The target is a DUF2093 domain-containing protein from Alphaproteobacteria, with the sequence: MNMHTPSTPLPGQAILHYGDGDYTVMRPGKFVICAISGKQVPLEALKYWNPRTQEAFAGPEEALQRWKSLPPLSAKG

The starting binder is a nanobody of 118 residues: QVQLVESGGGLVQPGGSLRLSCAASGFTVSDYAMIWVRQAPGKGPEWIAYIEGGGPKIRDDSTKGRFTISRDNAKNTLYLQMTSLKPEDTALYYCARLRSKTMEIAYRGPGTQVTVSS

This is the structural model for those sequences.
């Protein structure tokens, strides 16, 4: 099994551009790499990502691990 | 206007119980992923439990089996039931509404303080 490097896509690895509700495919492939666990996530199973950091996650708990601060209170007025 | 207001915190002895409440306005809690998060002094925020898609998910570390998340749709209120409290549970507890794809906090309350001390 090959160890991947973060800067070099693996064979079959897609490159996506993540938006707030959807993503677009920049490089075709079958999977992306979870930024937290390093696991391969098939595109058909990909449901969690961060548009600001452009990171994909294997699941919701991985996504929860990434944020490091609470947002400010955004009270109206 | 989205607003979340936590209550029910306080000082409690080790082994004690508290129920935290989060009154929501400006949206229907059952339509969104909702979460309880705590932050102790000098530490980063730590998620505790979230509820989405009709079912709760609880962090499986030291809080699993002691904490339960629930909601009351008629009152538009989220709850965190805490039992067997320990000094390490001392923190400011927030409820928050999550964005579904990122699990980022979109809105949160000011928090309610829980202090577990003998």
């Amino acid at each position: 099994m090959n160890m991947h490097t973060p800067s070099t896509p693996l064979p079959g690895q897609a490159i996506l551009h993540y938006g707030d509700g959807d993503y677009t495919v920049m490089r075709p492939g079958k999977f992306v790499i979870c930024a937290i666990s390093g696991k391969q996530v098939p595109l058909e199973a990909l449901k969690y990502w961060n548009p600001r950091t452009q990171e994909a996650f294997a699941g919701p708990e991985e996504a929860l691990q990434r944020w490091k601060s609470l947002p400010p209170l955004s009270a109206k007025g | 206007q989205v607003q979340l207001v936590e209550s029910g915190g306080g000082l409690v002895q080790p082994g004690g119980s508290l129920r935290l409440s989060c009154a929501a306005s400006g949206f229907t809690v059952s339509d969104y992923a909702m979460i309880w998060v705590r932050q102790a002094p000098g530490k980063g925020p730590e998620w505790i439990a979230y509820i989405e898609g009709g079912g709760p998910k609880i962090r499986d570390d030291s809080t699993k089996g002691r904490f339960t998340i629930s909601r009351d749709n008629a009152k538009n209120t989220l709850y965190l039931q805490m039992t067997s409290l320990k000094p390490e549970d001392t923190a400011l507890y927030y409820c928050a509404r999550l964005r579904s794809k990122t699990m980022e906090i979109a809105y949160r309350g000011p928090g309610t303080q829980v202090t577990v001390s003998s």

The site comprises a target strand, Tyr48 to Asn50, a helix bearing Pro60, Glu61, Ala63 and Leu64, and a loop running onward from Trp67. The nanobody's CDR3 pairs with the strand and reaches across to the helix and loop, while CDR1 and CDR2 meet the helix and framework residues cover much of the loop. Numbering is sequential along each chain and follows no antibody scheme.

All structures and changes in binding described here come from prediction, not measurement. Each candidate is built on the template, the best design up to that point, and is compared with it. Edited residues always belong to the binder, and the residues they contact belong to the target.

The first candidate has methionine in place of Leu98, tyrosine in place of Lys101 and isoleucine in place of Glu104, all in CDR3. Leu98 has no stable contact, Lys101 lies against target Trp49 and pairs with its backbone, and Glu104 hydrogen-bonds to Asn50. The modelled interaction gets weaker, and the starting design remains the template. No reliable binding geometry emerges. Isoleucine cannot reproduce the glutamate's hydrogen bond, which is one possible cause.

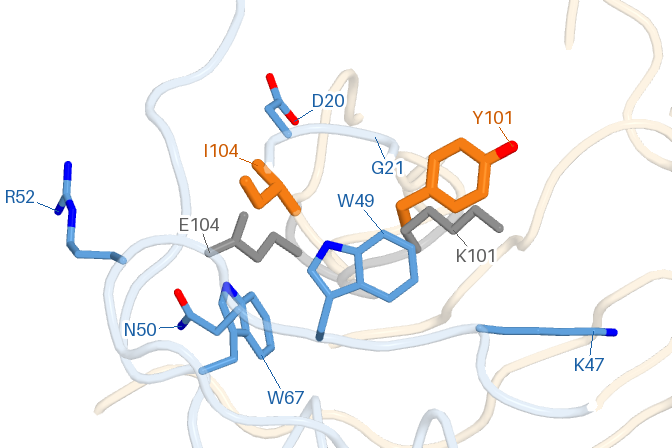
Tyrosine in place of Lys101 and isoleucine in place of Glu104, with old side chains gray, new ones orange and target residues, including Trp49 and Asn50, blue. The close-ups each come from a single predicted structure, whose polar contacts are dashed; the text counts only contacts that most of the models share.

The next candidate carries tryptophan in place of Tyr50, aspartate in place of Ser100 and glutamate in place of Lys101. Tyr50, in CDR2, rests on target Pro60, Glu61 and Leu64 and hydrogen-bonds to Glu61; Ser100 grazes Tyr48, and Lys101 pairs with Trp49. Predicted affinity decreases sharply. The binder cannot be placed with confidence, but tryptophan may crowd the helix, and two new carboxylates may be unwelcome near target Asp20.

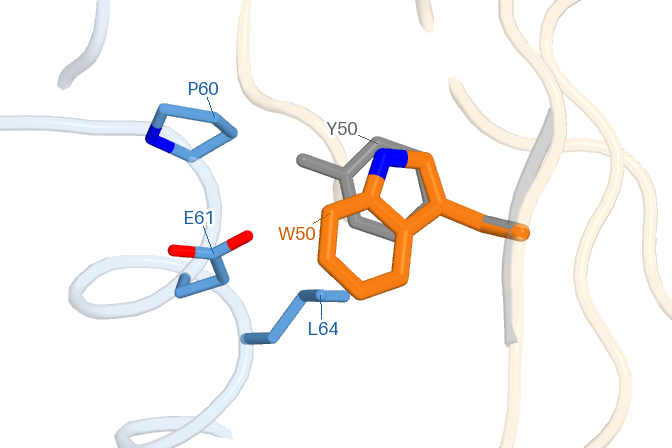
Tryptophan in place of Tyr50, overlaid on the template's pose beside target Pro60, Glu61 and Leu64.

Proline in place of Ser100 and arginine in place of Lys101 alter the light contact with target Tyr48 and the pairing with Trp49. The combination is predicted to be neutral and is not kept. Pro100 has no steady partner. Arg101 lies against Gly21 and Trp49 and hydrogen-bonds to the backbones of Asp20 and Gly21, but no longer pairs with the Trp49 backbone, so gains and losses may cancel.

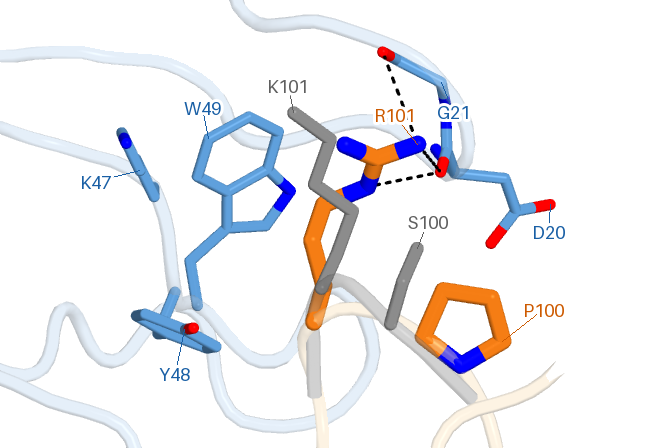
Arginine in place of Lys101 and proline in place of Ser100, with target Asp20, Gly21, Tyr48 and Trp49.

The fourth candidate has phenylalanine in place of Tyr50, tyrosine in place of Leu98 and alanine in place of Ser100. Of the old residues, only Tyr50, on the target helix, makes substantial contact. The candidate scores far below the template, and its pose is uncertain. Losing the hydroxyl that bonds to Glu61 could contribute, as could the added bulk at position 98.

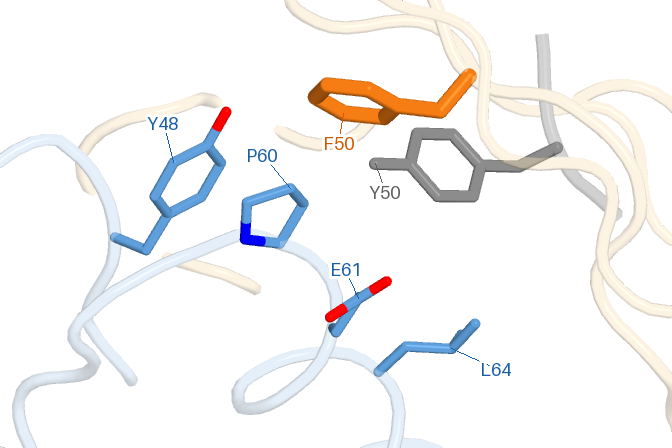
Phenylalanine in place of Tyr50, with target Tyr48, Pro60, Glu61 and Leu64.

Aspartate in place of Glu52 is then combined with phenylalanine in place of Met103. Glu52, in CDR2, brushes target Tyr48 and Pro60. Met103, in CDR3, sits among Tyr48, Pro60, Ala63 and Leu64, with its backbone hydrogen-bonded to Trp67. The pair underperforms in silico. No dependable pose is available to show why, though a rigid ring may fit this hydrophobic pocket less well than a flexible chain.

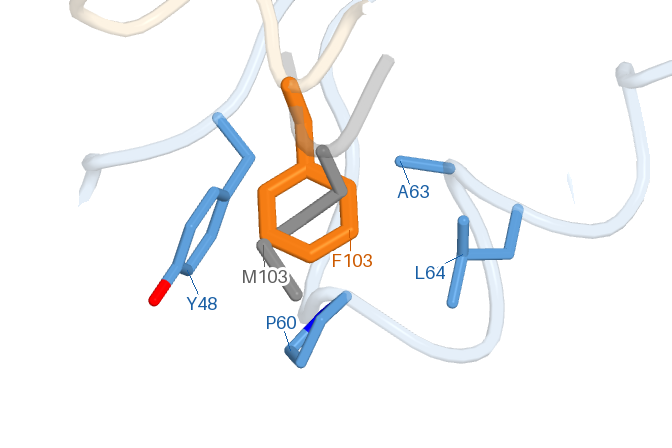
Phenylalanine in place of Met103, among target Tyr48, Pro60, Ala63 and Leu64.

The sixth candidate has threonine in place of Ile58, tyrosine in place of Lys101 and serine in place of Thr102. Ile58, in CDR2, has no lasting contact, Lys101 pairs with target Trp49, and Thr102 skims Trp49, Asn50, Pro51 and Ala63. The modelled interaction gets much stronger, and all three edits enter the template. Tyr101 keeps the backbone pairing, hydrogen-bonds to Asp20 and lies against Asp20, Gly21, Trp49 and Pro51, while Thr58 and Ser102 add no contacts. The broad, hydroxyl-tipped ring is a plausible contributor, but the first candidate also contained it, so the accompanying edits evidently matter.

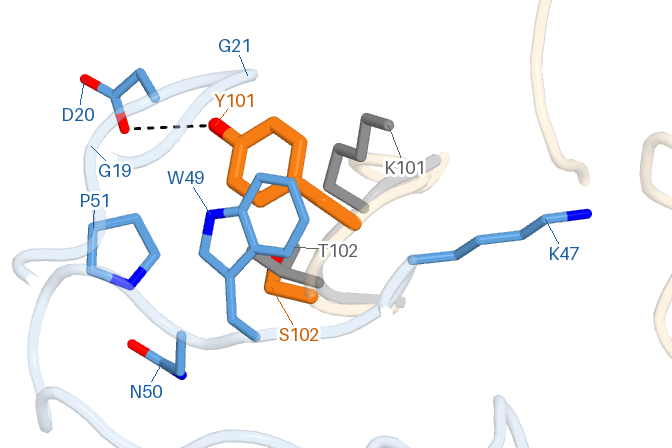
Tyrosine in place of Lys101 and serine in place of Thr102, with target Asp20, Gly21, Trp49 and Pro51.

The new template receives proline in place of Ile35 and phenylalanine in place of Tyr101. Ile35, in CDR1, touches target Leu64 and Trp67, and Tyr101 supplies the bond to Asp20. These edits are predicted to be strongly deleterious, leaving no well-defined complex. Proline may disturb the binder's own strand, and phenylalanine has no hydroxyl to offer Asp20.

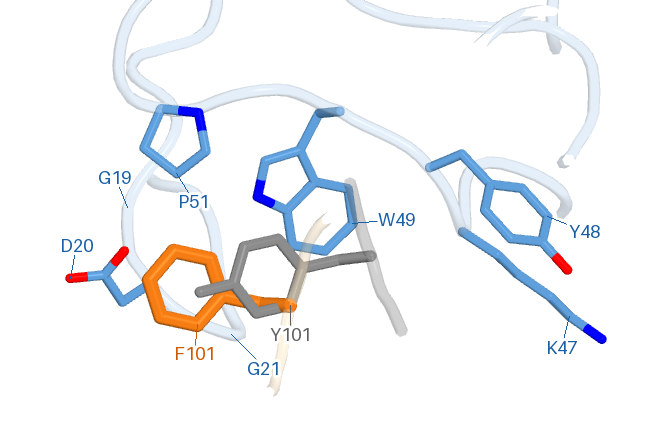
Phenylalanine in place of Tyr101, overlaid on the template's pose near target Asp20, Gly21, Trp49 and Pro51.

Leucine in place of Ile35 comes next, with phenylalanine in place of Ser102. The isoleucine contacts target Leu64 and Trp67, whereas the serine only grazes Trp49, Asn50 and Ala63. Predicted affinity decreases greatly, and the binder's placement becomes unreliable. There may be too little room for a ring beside the target strand, although the altered branching at position 35 could also be responsible.

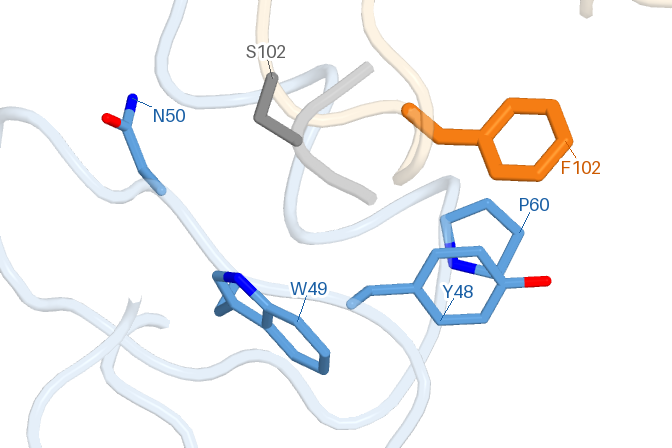
Phenylalanine in place of Ser102, with target Tyr48, Trp49, Asn50 and Pro60.

The ninth candidate has phenylalanine in place of Tyr50, glutamate in place of Lys57 and valine in place of Tyr101. Tyr50 bonds to target Glu61, Lys57 of CDR2 lightly touches that same residue, and Tyr101 spans the surface between Asp20 and Pro51. The result scores far below the template. Phe50 retains Pro60 and Leu64 but loses Glu61, Glu57 has no stable partner, and Val101 holds only Trp49. The binder also shifts, so that its Pro45 and Tyr94 leave target Leu70. Reduced contact at several points probably explains the decline.

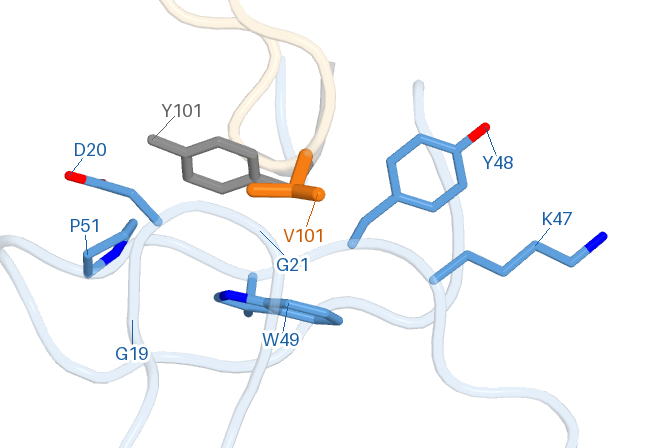
Valine in place of Tyr101, with target Asp20, Gly21, Trp49 and Pro51.

Tyrosine in place of Lys57 and phenylalanine in place of Ile105 change a marginal contact with target Glu61 and a CDR3 contact with Pro71. The modelled interaction gets much weaker. With no trustworthy pose, crowding by either new ring remains a conjecture.

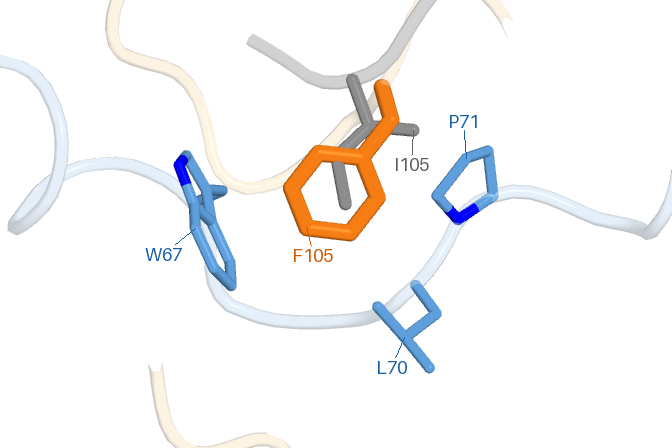
Phenylalanine in place of Ile105, overlaid on the template's pose beside target Trp67, Leu70 and Pro71.

Another candidate combines isoleucine in place of Lys57, isoleucine in place of Thr58 and phenylalanine in place of Met103. Lys57 brushes target Glu61, Thr58 has no steady contact, and Met103 occupies the pocket between Tyr48 and the helix. It underperforms by a wide margin in silico and has no settled geometry. Both candidates with Phe103 thus fare poorly, which suggests a mismatch with the pocket, though neither isolates that edit.

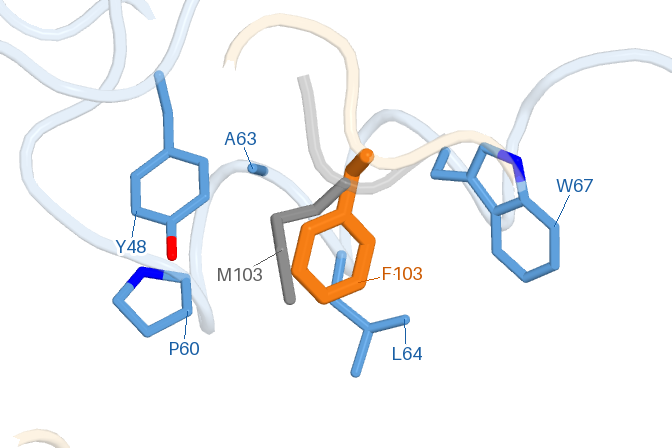
Phenylalanine in place of Met103, with target Tyr48, Pro60, Ala63, Leu64 and Trp67.

The twelfth candidate has leucine in place of Tyr101, which bonds to target Asp20 and covers Trp49, and proline in place of Ile105, which touches Pro71. Predicted affinity decreases steeply. Leu101 keeps Gly21 and Trp49 but loses Asp20 and Pro51, while Pro105 contacts both Trp67 and Pro71. Elsewhere, binder Trp47 leaves target Trp67, and binder Tyr50 loses its bond to Glu61. Since proline preserves its local contact, leucine seems the likelier liability.

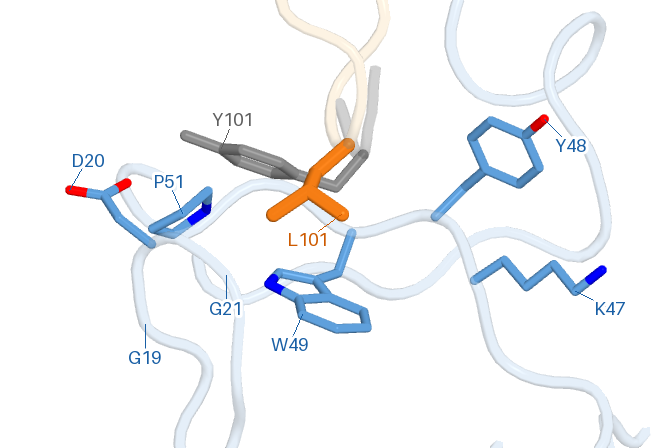
Leucine in place of Tyr101, with target Asp20, Gly21, Trp49 and Pro51.

Glutamine in place of Ser100, phenylalanine in place of Tyr101 and aspartate in place of Glu104 are tried together. Ser100 grazes target Tyr48, Tyr101 bonds to Asp20, and Glu104 both bonds to Asn50 and forms a salt bridge with Arg52. The set is predicted to be highly deleterious. Gln100 remains peripheral, Phe101 preserves the ring's packing and Asp104 keeps the salt bridge, but the hydrogen bonds to Asp20 and Asn50 disappear, as does the contact of binder Pro45 with Ser69. A missing hydroxyl and a shorter acid may therefore be costly, conservative as they look.

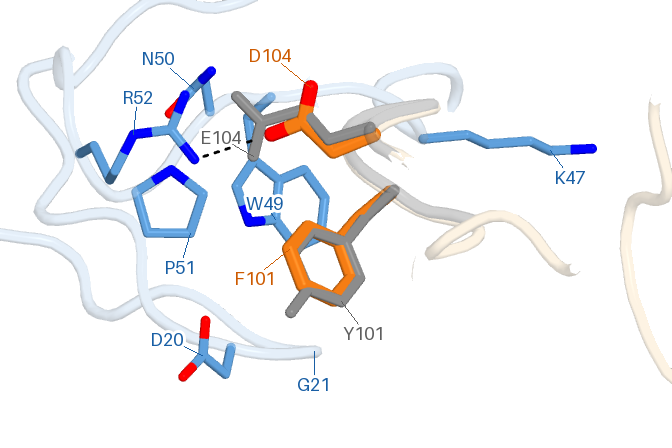
Phenylalanine in place of Tyr101 and aspartate in place of Glu104, with target Asp20, Trp49, Asn50 and Arg52.

The fourteenth candidate has arginine in place of Tyr101, the partner of target Asp20 and Trp49, and leucine in place of Met103, which fills the pocket beside Tyr48. It scores above the template and replaces it. Arg101 maintains the pairing with Trp49 and hydrogen-bonds to the backbones of Gly21 and Lys47. Leu103 reproduces the methionine's contacts, while binder Tyr50 loses its bond to Glu61. The gain may come from arginine's ability to reach backbone carbonyls, from leucine filling the pocket with less flexibility to surrender, or from both.

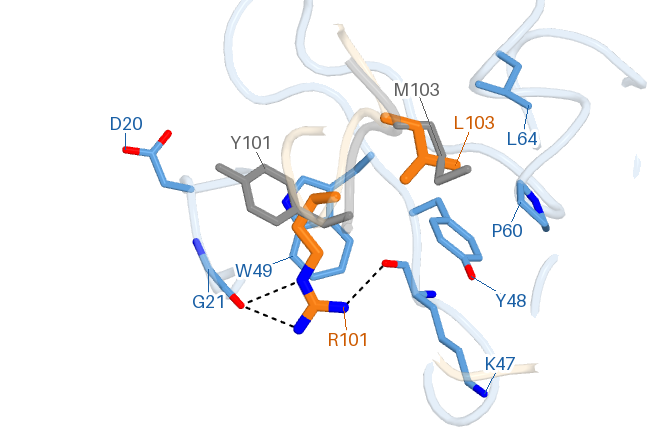
Arginine in place of Tyr101 and leucine in place of Met103, with target Gly21, Lys47, Tyr48, Trp49 and Leu64.

Proline in place of Ser100 is next paired with proline in place of Ile105. In this template the serine skims target Asp20 and Tyr48, and the isoleucine rests on Trp67 and Pro71. Predicted affinity increases, and both edits are carried forward. Pro100 only brushes Tyr48, but Pro105 contacts Trp67, Leu70 and Pro71. Binder Val37, Glu104 and Arg108 also gain packing against target Leu70, Trp67 and Pro71, respectively. The prolines may stiffen CDR3 in a shape that suits the site. Each appeared earlier in a discarded candidate, so any benefit may depend on context.

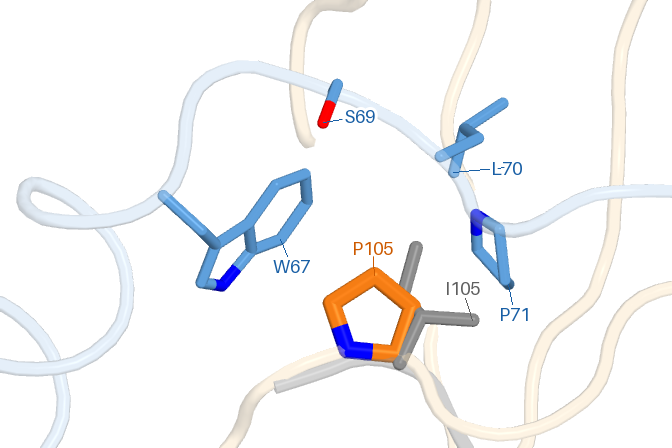
Proline in place of Ile105, with target Trp67, Ser69, Leu70 and Pro71.

The sixteenth candidate has threonine in place of Glu52, isoleucine in place of Leu103 and methionine in place of Ala106. Glu52 now hydrogen-bonds to target Tyr48, Leu103 fills the pocket, and Ala106 of CDR3 just reaches Pro71. The modelled interaction gets far weaker, and no pose is convincing. A lost hydrogen bond, altered branching in the pocket and extra bulk near Pro71 are all possible causes.

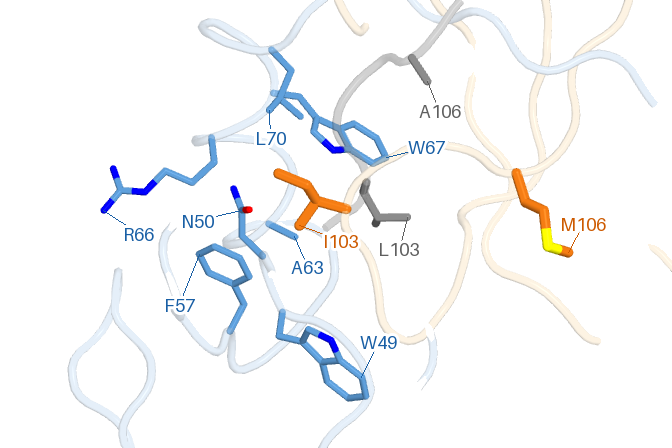
Isoleucine in place of Leu103 and methionine in place of Ala106, with target Trp49, Ala63, Trp67 and Leu70.

Isoleucine in place of Leu103 is also tried with aspartate in place of Glu104. The leucine lies between target Tyr48 and the helix, and the glutamate engages Asn50, Arg52 and Trp67. This candidate underperforms severely in silico and cannot be positioned reliably. Because both hydrophobic character and charge are conserved, side-chain shape or reach appears to matter at one or both positions.

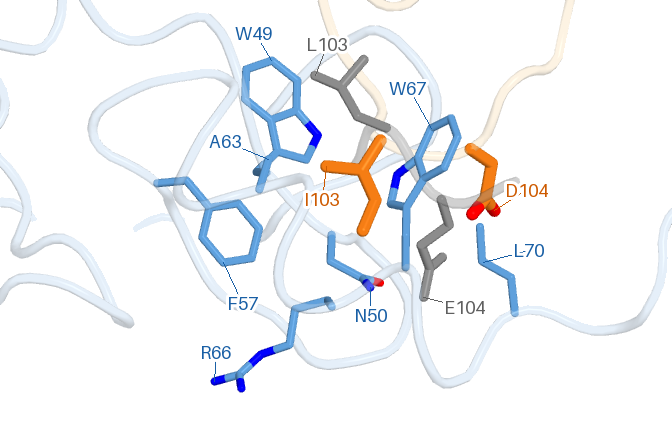
Isoleucine in place of Leu103 and aspartate in place of Glu104, with target Trp49, Asn50, Ala63 and Trp67.

The next edits are tyrosine in place of Glu52, which bonds to target Tyr48, and threonine in place of Arg101, which bonds to Gly21, Lys47 and Trp49. They are predicted to be markedly deleterious. Tyr52 finds no stable contact, and Thr101 engages only Trp49. Binder Arg99 gains a salt bridge with Asp20, but binder Pro45 and Tyr50 lose some packing. The new bridge apparently cannot offset the lost contacts.

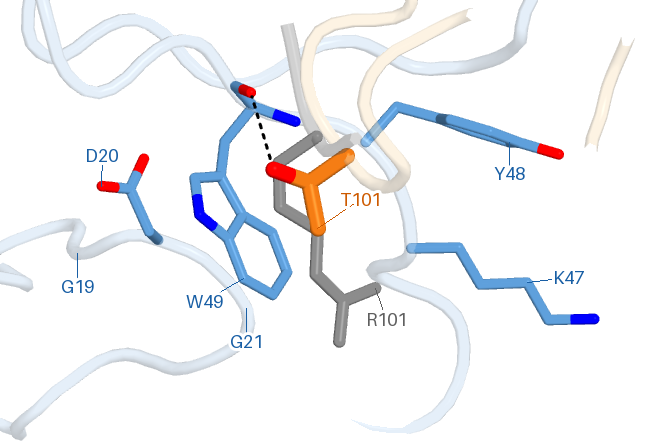
Threonine in place of Arg101, with target Asp20, Gly21, Lys47 and Trp49.

The nineteenth candidate has valine in place of Pro100, which grazes target Tyr48, and valine in place of Glu104, which contacts Asn50, Arg52 and Trp67. It scores far below the template. Val100 remains peripheral, and Val104 retains only a faint contact with Asn50. Binder Pro45, Pro105 and Pro110 also lose contacts along the target loop. Removal of the glutamate's polar interactions is the most direct explanation, although a more flexible CDR3 could contribute.

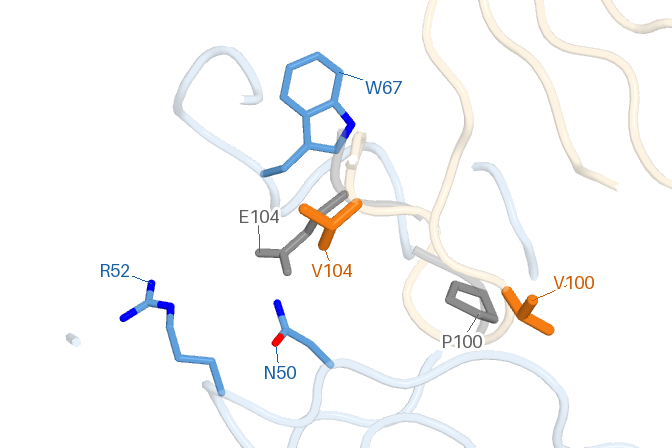
Valine in place of Glu104 and valine in place of Pro100, with target Asn50, Arg52 and Trp67.

The best design overall is the fifteenth candidate: QVQLVESGGGLVQPGGSLRLSCAASGFTVSDYAMIWVRQAPGKGPEWIAYIEGGGPKTRDDSTKGRFTISRDNAKNTLYLQMTSLKPEDTALYYCARLRPRSLEPAYRGPGTQVTVSS

It differs from the starting nanobody by Thr58, Pro100, Arg101, Ser102, Leu103 and Pro105. Its predicted binding is far stronger, and its interface is modelled with confidence.

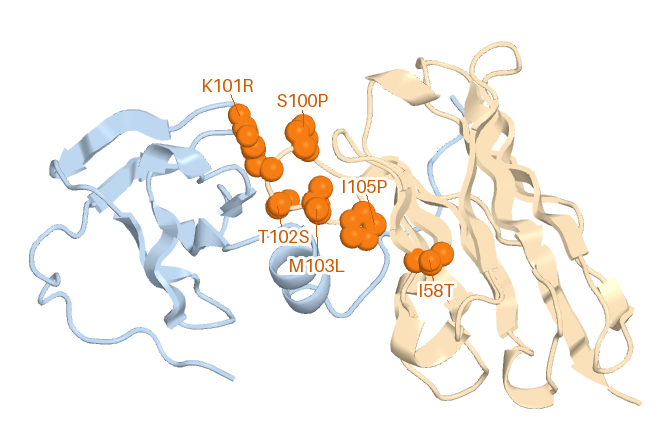
The whole final complex, with the target pale blue, the binder pale orange and side chains that differ from the start as orange spheres.

The predictions favor a binder whose CDR3 pairs with the backbone of target Trp49 and engages the surface on either side. Binder position 101 does best with a long side chain that can donate hydrogen bonds near target Asp20 and Gly21, as arginine and tyrosine do. Position 102 is best kept small, and position 103 suits leucine or methionine in the pocket formed by target Tyr48, Pro60, Ala63 and Leu64. Glutamate at 104 has the length and charge to reach both target Asn50 and Arg52, and prolines at 100 and 105 are favored together in this setting. Around that core, binder Tyr50, Glu52 and Lys57 meet the target helix and Tyr48, while binder Ile35, Val37, Pro45, Trp47 and Tyr94 provide a largely hydrophobic face for target Leu64, Trp67 and Leu70.

The predictions disfavor short, acidic or purely hydrophobic side chains at binder position 101, phenylalanine at 102, 103 or 105, isoleucine at 103, and a shortened or nonpolar residue at 104. Every candidate that alters position 35, 50, 52 or 57 also scores below its template. Because all edits are made in combination, these preferences are inferences from the series as a whole, and they are firmest where the contacts and repeated outcomes agree.